Substitutions in a minibinder against Immunity protein 41

The target is Immunity protein 41: MNAKEIILRNFPHNGLYDDSSFLGKLHEEQLWNIEEYWLLEWGIYNLEKSASEKLDWEVFRIFSSIMLSISSHLDKNDYFKIKNLKRPKLYELRERVQLVFEGYFSKTMPEQNIFEEVNPLLIPFI

The starting binder is: GIREIAKRIAAEYGLSKSDRYVLLEFMRQLYNRARRAGPSVDEAGRRNPPEFSSDKLADAFEAGVEEVLRE

Modelled complex:
Amino acid sequence: MNAKEIILRNFPHNGLYDDSSFLGKLHEEQLWNIEEYWLLEWGIYNLEKSASEKLDWEVFRIFSSIMLSISSHLDKNDYFKIKNLKRPKLYELRERVQLVFEGYFSKTMPEQNIFEEVNPLLIPFI
Amino acid sequence: GIREIAKRIAAEYGLSKSDRYVLLEFMRQLYNRARRAGPSVDEAGRRNPPEFSSDKLADAFEAGVEEVLRE
């Protein structure tokens, strides 16, 4: 699966949307699936490196949806809760998502070593 | 809850995966508007109705709103 397909799996407004994707599981199952998050993040890093496809609206829509979900979880007056995250981890992931997605748009992706947890899909082979 | 109602109605109306996502999204927005503003779910929906891509999705949303009001 290439970076474009990974992004479009997470975009609800086309025929490639996959309810097993990161955003699908977050929105429809209220679960932060770490394996699907790693795949999505890999897709963002690799799409940023590619000159062949422009998916800026799709990337923005995914970013917006994730941040709204986090905001909803932290709002006591909101129905939506992420079932498998405690507050300290949620704050960590909120910062990570912001840095990764803003890096995409600013064309300056963060190095993985600034995060407490390194994406295993982005570790260079030795 | 809202997630279960949305899934059942999406199945009843034969919605695509994308339209099911959108249905759940709008039903959540309506519910949260009612909680934040204090009006009924029905009143909040009437003030700011969504624009839908299809009549089937709009009909599913109306059915979902009615079911939430019943519960």

All structures and binding effects described here are computed predictions, not laboratory measurements.

1. Assume Y21F is introduced in the binder's second helix, where the tyrosine rests against target P12, Y17, L23 and H27 and its backbone hydrogen-bonds to H27. Is binding predicted to drop? No, it is predicted to stay about level, and the starting sequence remains the working design. Phenylalanine keeps all those contacts, which suggests that the hydroxyl adds little here.

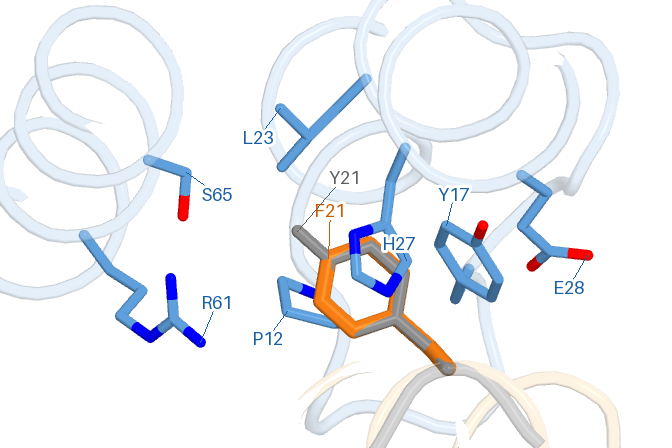
Binder Y21F is shown near target P12, Y17, L23 and H27, with the old side chain gray, the new one orange and target residues blue. The close-ups each come from a single predicted structure, whose polar contacts are dashed; some don't hold up in repeat predictions, and the text doesn't count them.

2. Binder L24, a turn further along, lies against target H27. If you try L24H, what outcome would you anticipate? A decline in predicted binding, so leucine stays. The mutant cannot be placed on the target with confidence, but a polar ring may be a poor replacement for a compact hydrophobic side chain.

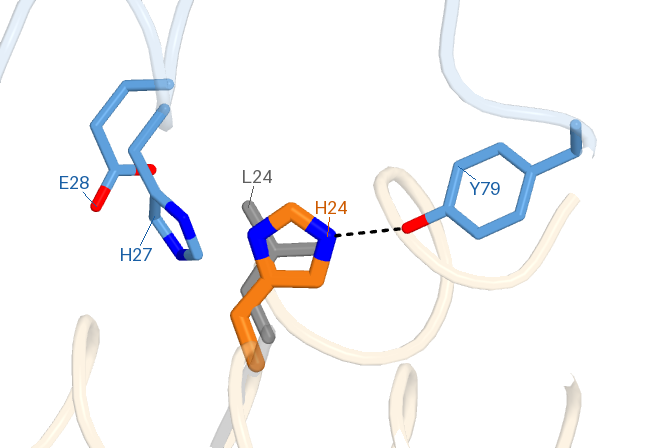
Binder L24H is shown with target H27, E28 and Y79.

3. In the second helix, binder S18 hydrogen-bonds to the backbone of target P12 and N14, and binder E25 forms a salt bridge with target R61. If we make S18N and E25K, do we lose affinity? Yes, predicted affinity falls, and neither is kept. No reliable bound structure emerges. Lysine would face a like charge and asparagine may not fit where serine does, so either could be responsible.

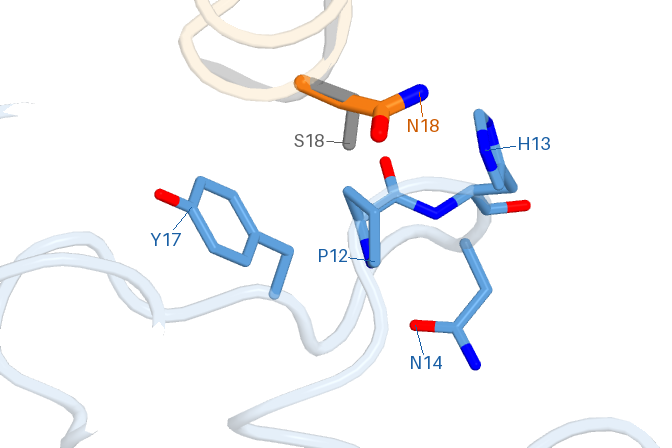
Binder S18N is overlaid on the working design's pose, beside target P12, H13, N14 and Y17.

4. S18W and L24Y replace the binder serine bonded to the backbone of target P12 and N14 and the leucine touching target H27. Should we worry about binding? Yes, it is predicted to worsen, and the working design is unchanged. The mutant's position on the target is uncertain. Both new side chains are much larger, so crowding at either site is plausible.

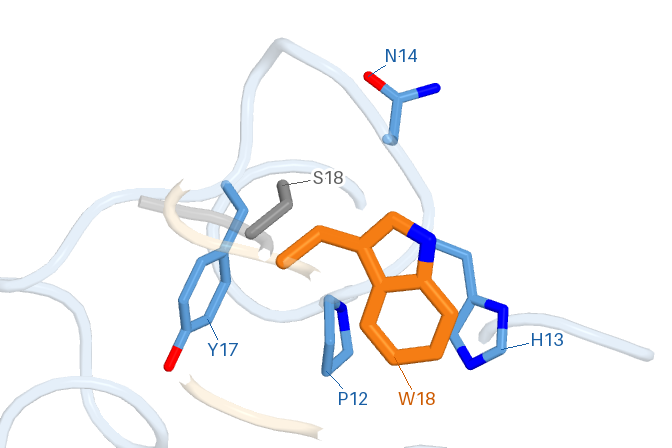
Binder S18W is shown with target P12, H13, N14 and Y17.

5. Binder Y31, later in the second helix, leans on target Y79. Might the Y31F mutant be expected to bind more poorly? No, it is expected to bind far better, and it becomes the working design. Phenylalanine still meets target Y79, while binder R35 gains contact with that same ring and binder R3 with target Q30. Removing the hydroxyl may lower the cost of shedding water or let the helix settle more closely.

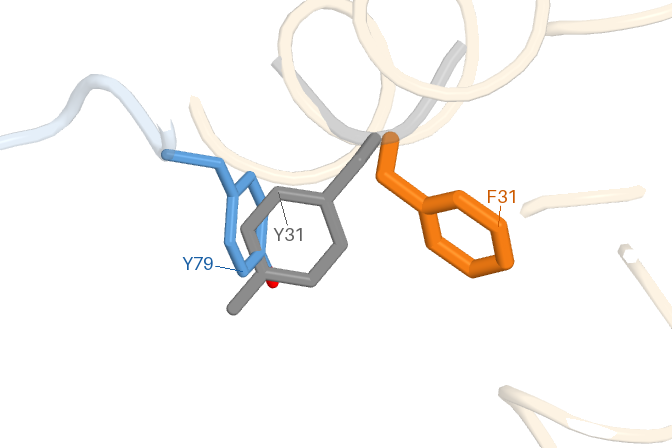
Binder Y31F is shown beside target Y79.

6. Assume R20K and Y21F are introduced together. Binder R20 forms salt bridges with target D19 and E28, and its neighbour Y21 now touches target P12, Y17 and H27. Is binding predicted to drop? Yes, steeply, and the pair is set aside. There is no dependable model of the complex to explain why. Both substitutions are conservative, and Y21F alone is neutral in the starting design.

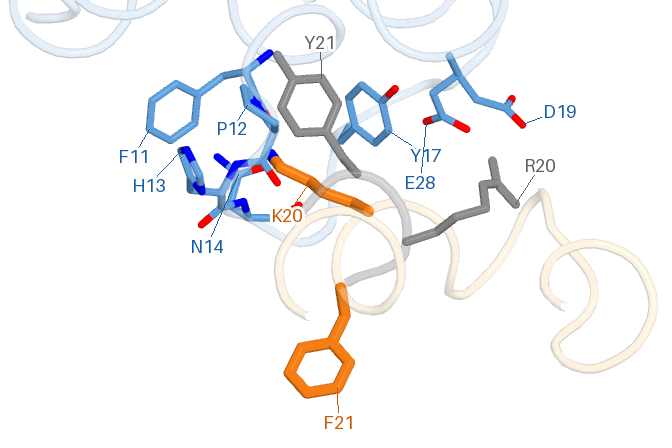
Binder R20K and Y21F are overlaid on the working design's pose, near target P12, Y17, D19 and E28.

7. Binder Y21 touches target P12, Y17 and H27, while binder P39 sits in a loop with no lasting target contact. What would you anticipate from Y21F with P39I? An improvement in predicted binding, and both join the working design. Binder F21 keeps the tyrosine's contacts and also reaches target L23, whereas I39 makes no consistent contact. Closer packing of the ring or a change in the loop could contribute, but this mutant cannot separate them.

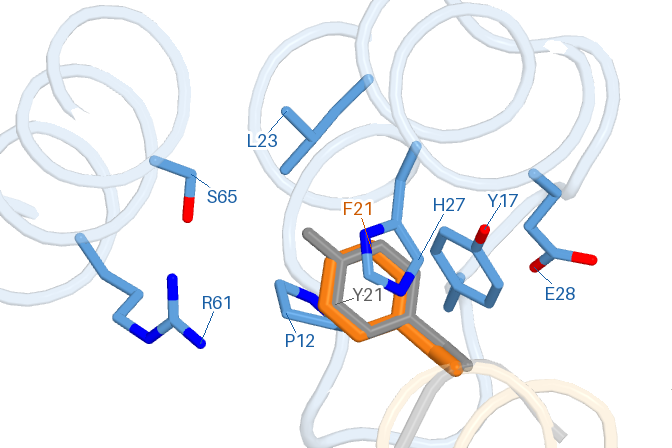
Binder Y21F is shown among target P12, Y17, L23 and H27.

8. Midway along the second helix, binder R28 hydrogen-bonds to target Q30 and the backbone of target H27, and lies against target F80. If we make R28S, do we lose affinity? Yes, predicted affinity falls sharply, so arginine stays. Serine holds no stable contact, probably because it is too short. Binder R3 and K7 pick up hydrogen bonds to the target, but these apparently do not compensate.

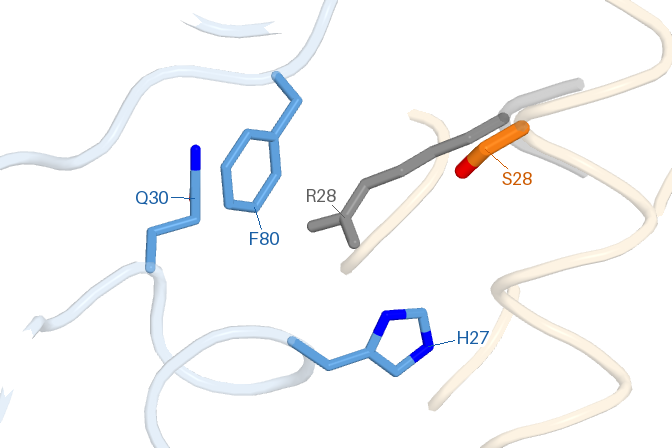
Binder R28S is shown with target H27, Q30 and F80.

9. P50F replaces a binder loop proline that has no persistent contact with the target. Should we worry about binding? No, the prediction is essentially unchanged, and the substitution is not carried forward. Phenylalanine does not engage the target either, which likely explains the lack of effect.

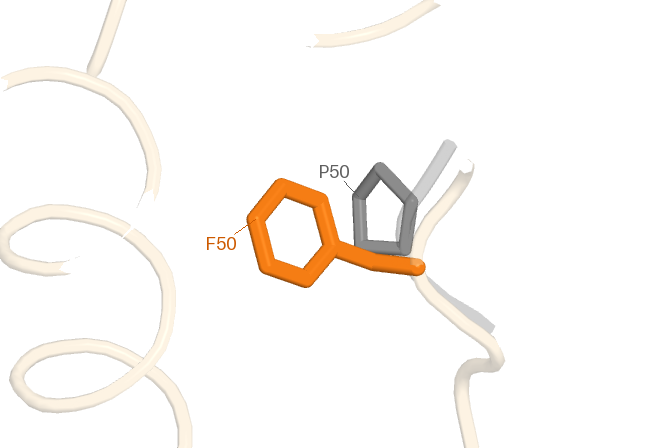
Binder P50F is shown with no target residue near enough to draw.

10. Binder R20 pairs with target D19 and E28. Further along the helix, binder N32 touches target D78 and hydrogen-bonds to it and to the backbone of target Y79. Might a mutant with R20F and N32T bind more poorly? Yes, much poorer binding is expected, and both are dropped. No trustworthy pose is found. Phenylalanine cannot form salt bridges, and threonine may not reach asparagine's partners, though their separate costs are unknown.

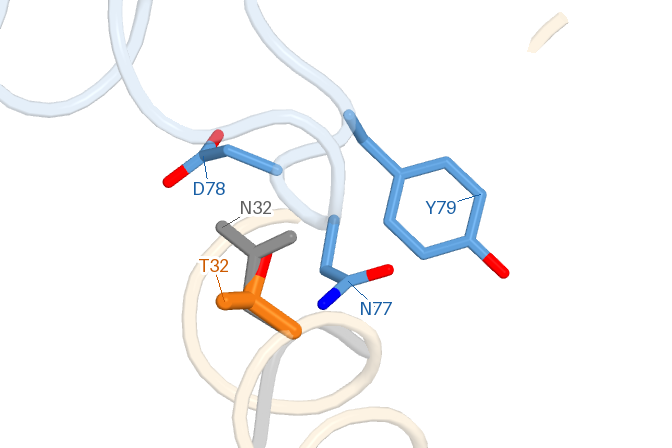
Binder N32T is overlaid on the working design's pose, beside target N77, D78 and Y79.

11. Assume K17N and L24Q are introduced. Binder K17, early in the second helix, touches target Y17 and forms a salt bridge with target D19, while binder L24 rests on target H27 and E28. Is binding predicted to drop? Yes, by a wide margin, so neither is adopted. The bound arrangement is unclear. A polar side chain at binder position 24 would be a liability in line with L24H, but K17N may also contribute.

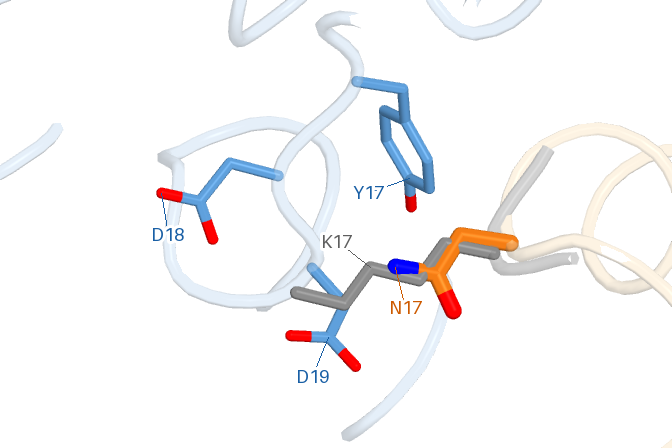
Binder K17N is shown with target Y17, D18 and D19.

12. In the first helix, binder R3 hydrogen-bonds to the target's E28 backbone, pairs with its E29 and touches its Q30, but lies near its like-charged K83. Binder R20 bridges target D19 and E28. If you try R3P with R20K, what would you anticipate? Better predicted binding, and both enter the working design. Binder P3 only grazes target E28 and Q30, while K20 keeps both salt bridges and adds close packing with those partners. Binder K17 shifts its salt bridge from target D19 to D18, and binder K7 loses its bridge to target E29. Relief of repulsion or a snugger lysine could explain the gain. Since K20 and F21 also occur together in mutant 6, their effect seems to depend on the surrounding sequence.

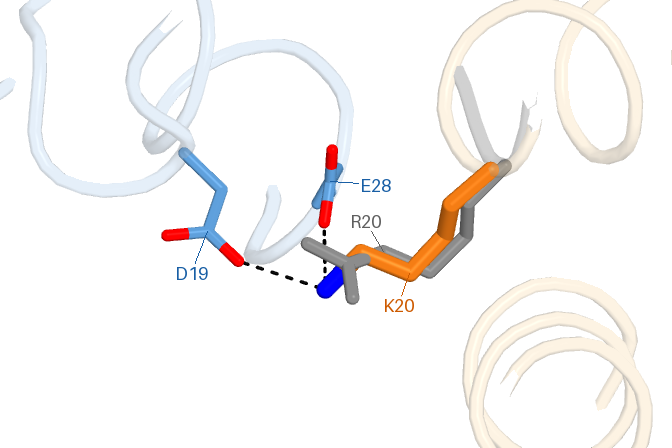
Binder R20K is shown with target D19 and E28.

13. Binder F31 sits against target Y79. If we make F31L, do we lose affinity? No, predicted affinity is about the same, and the working design retains phenylalanine. Leucine also meets target Y79, suggesting that a nonpolar surface matters more here than an aromatic ring.

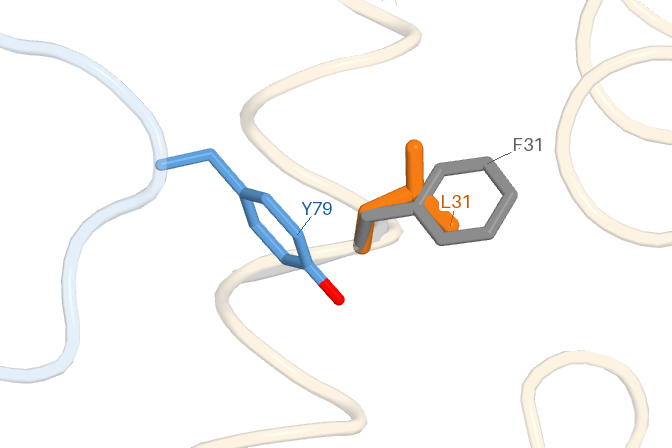
Binder F31L is shown beside target Y79.

14. R28E and R35L replace two arginines in the binder's second helix. The first engages target H27, Q30 and F80, and the second touches target N77 and Y79, hydrogen-bonding to both. Should we worry about binding? Yes, it is predicted to worsen greatly, and both arginines stay. The new glutamate scarcely reaches target H27 and F80, while the leucine keeps the packing without the hydrogen bonds. Given R28S, losing binder R28 is the likelier cause.

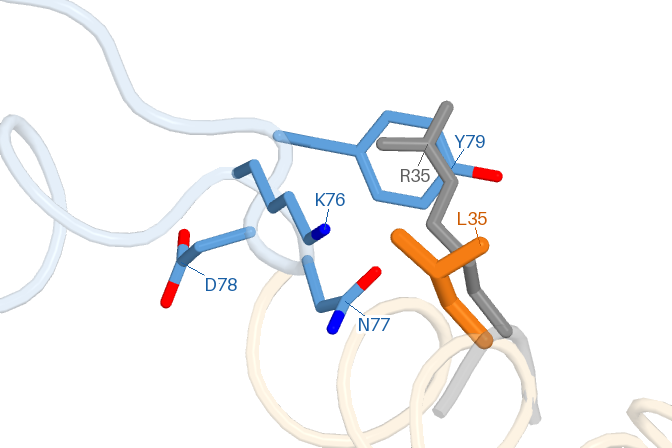
Binder R35L is shown with target K76, N77, D78 and Y79.

15. Might R35L alone, replacing the binder arginine that hydrogen-bonds to target Y79 and the N77 backbone, be expected to weaken binding? No, predicted binding is similar, and the working design stays as it is. Leucine still lies against target N77 and Y79, and binder R36 takes up a hydrogen bond to the N77 backbone, perhaps compensating. This points to R28E as the main source of the previous loss.

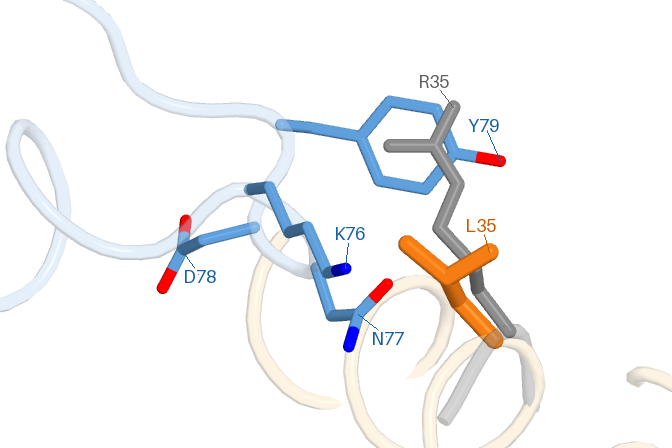
The single binder substitution R35L is shown near target K76, N77, D78 and Y79.

16. Assume K17A is introduced, where the binder lysine touches target Y17 and D19 and forms a salt bridge with target D18. Is binding predicted to drop? No, it is predicted to hold about level, and lysine is retained. Alanine keeps only the contact with target Y17. The salt bridge apparently contributes little, as is common when charged groups remain exposed to water.

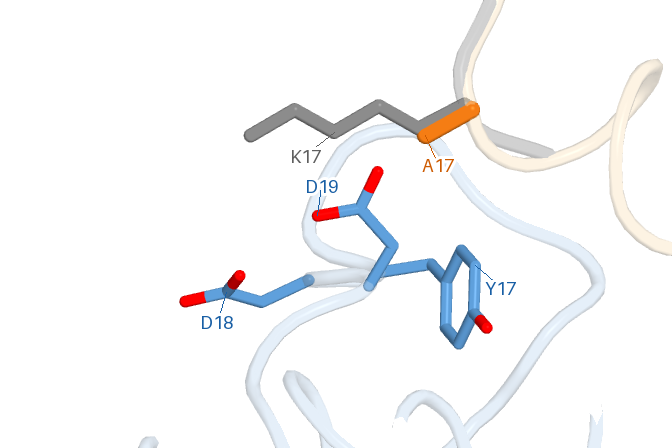
Binder K17A is shown with target Y17, D18 and D19.

17. Binder L24 nestles against target H27 and E28. If you try L24Y alone, what would you anticipate? A large decline in predicted binding, so leucine stays. Tyrosine touches the same residues, but binder R28 loses its hydrogen bonds to target Q30 and the H27 backbone. The bulky ring probably displaces this arginine, one helical turn away.

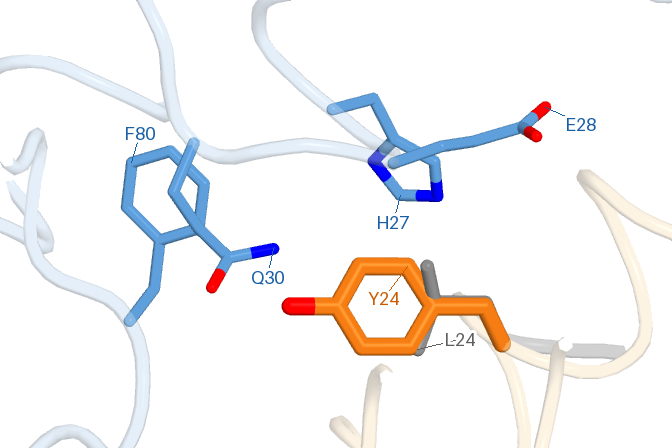
Binder L24Y is shown with target H27, E28, Q30 and F80.

The best design of the series carries R3P, R20K, Y21F, Y31F and P39I, and is predicted to bind far better than the start, with a confidently modelled interface: GIPEIAKRIAAEYGLSKSDKFVLLEFMRQLFNRARRAGISVDEAGRRNPPEFSSDKLADAFEAGVEEVLRE

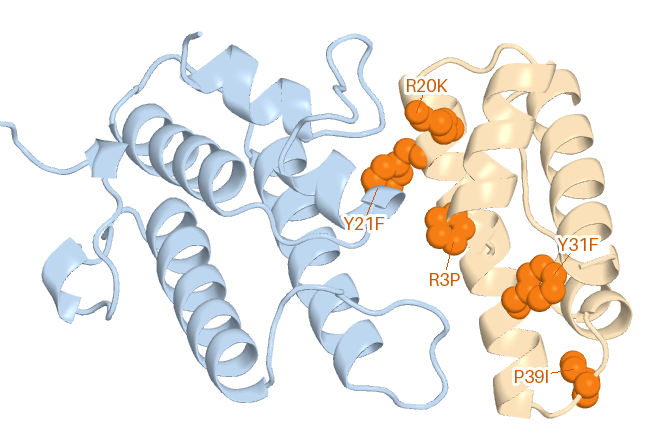
The whole final complex is shown with the target pale blue, the binder pale orange and the side chains that differ from the start as orange spheres.

What, then, does this target want from a binder? The predictions favor an interface carried by the second helix. The clearest preferences are arginine at binder position 28, reaching target H27, Q30 and F80; leucine at 24, against target H27 and E28; and a nonpolar side chain at 31, either phenylalanine or leucine, against target Y79. At binder position 21, both phenylalanine and tyrosine can fit among target P12, Y17, L23 and H27.

The favored designs also keep a small serine at 18 for the target backbone, a positive charge at 20 for target D19 and E28, glutamate at 25 for target R61, and asparagine at 32 for target D78 and Y79. These preferences are less certain, because each position changes only in double mutants. The same caution applies to binder P3 and I39. Binder positions 17, 35 and 50 tolerate the single substitutions tried.

The predictions argue against shortening binder R28 or reversing its charge, against bulky or polar replacements for binder L24, and against tyrosine's hydroxyl at position 31.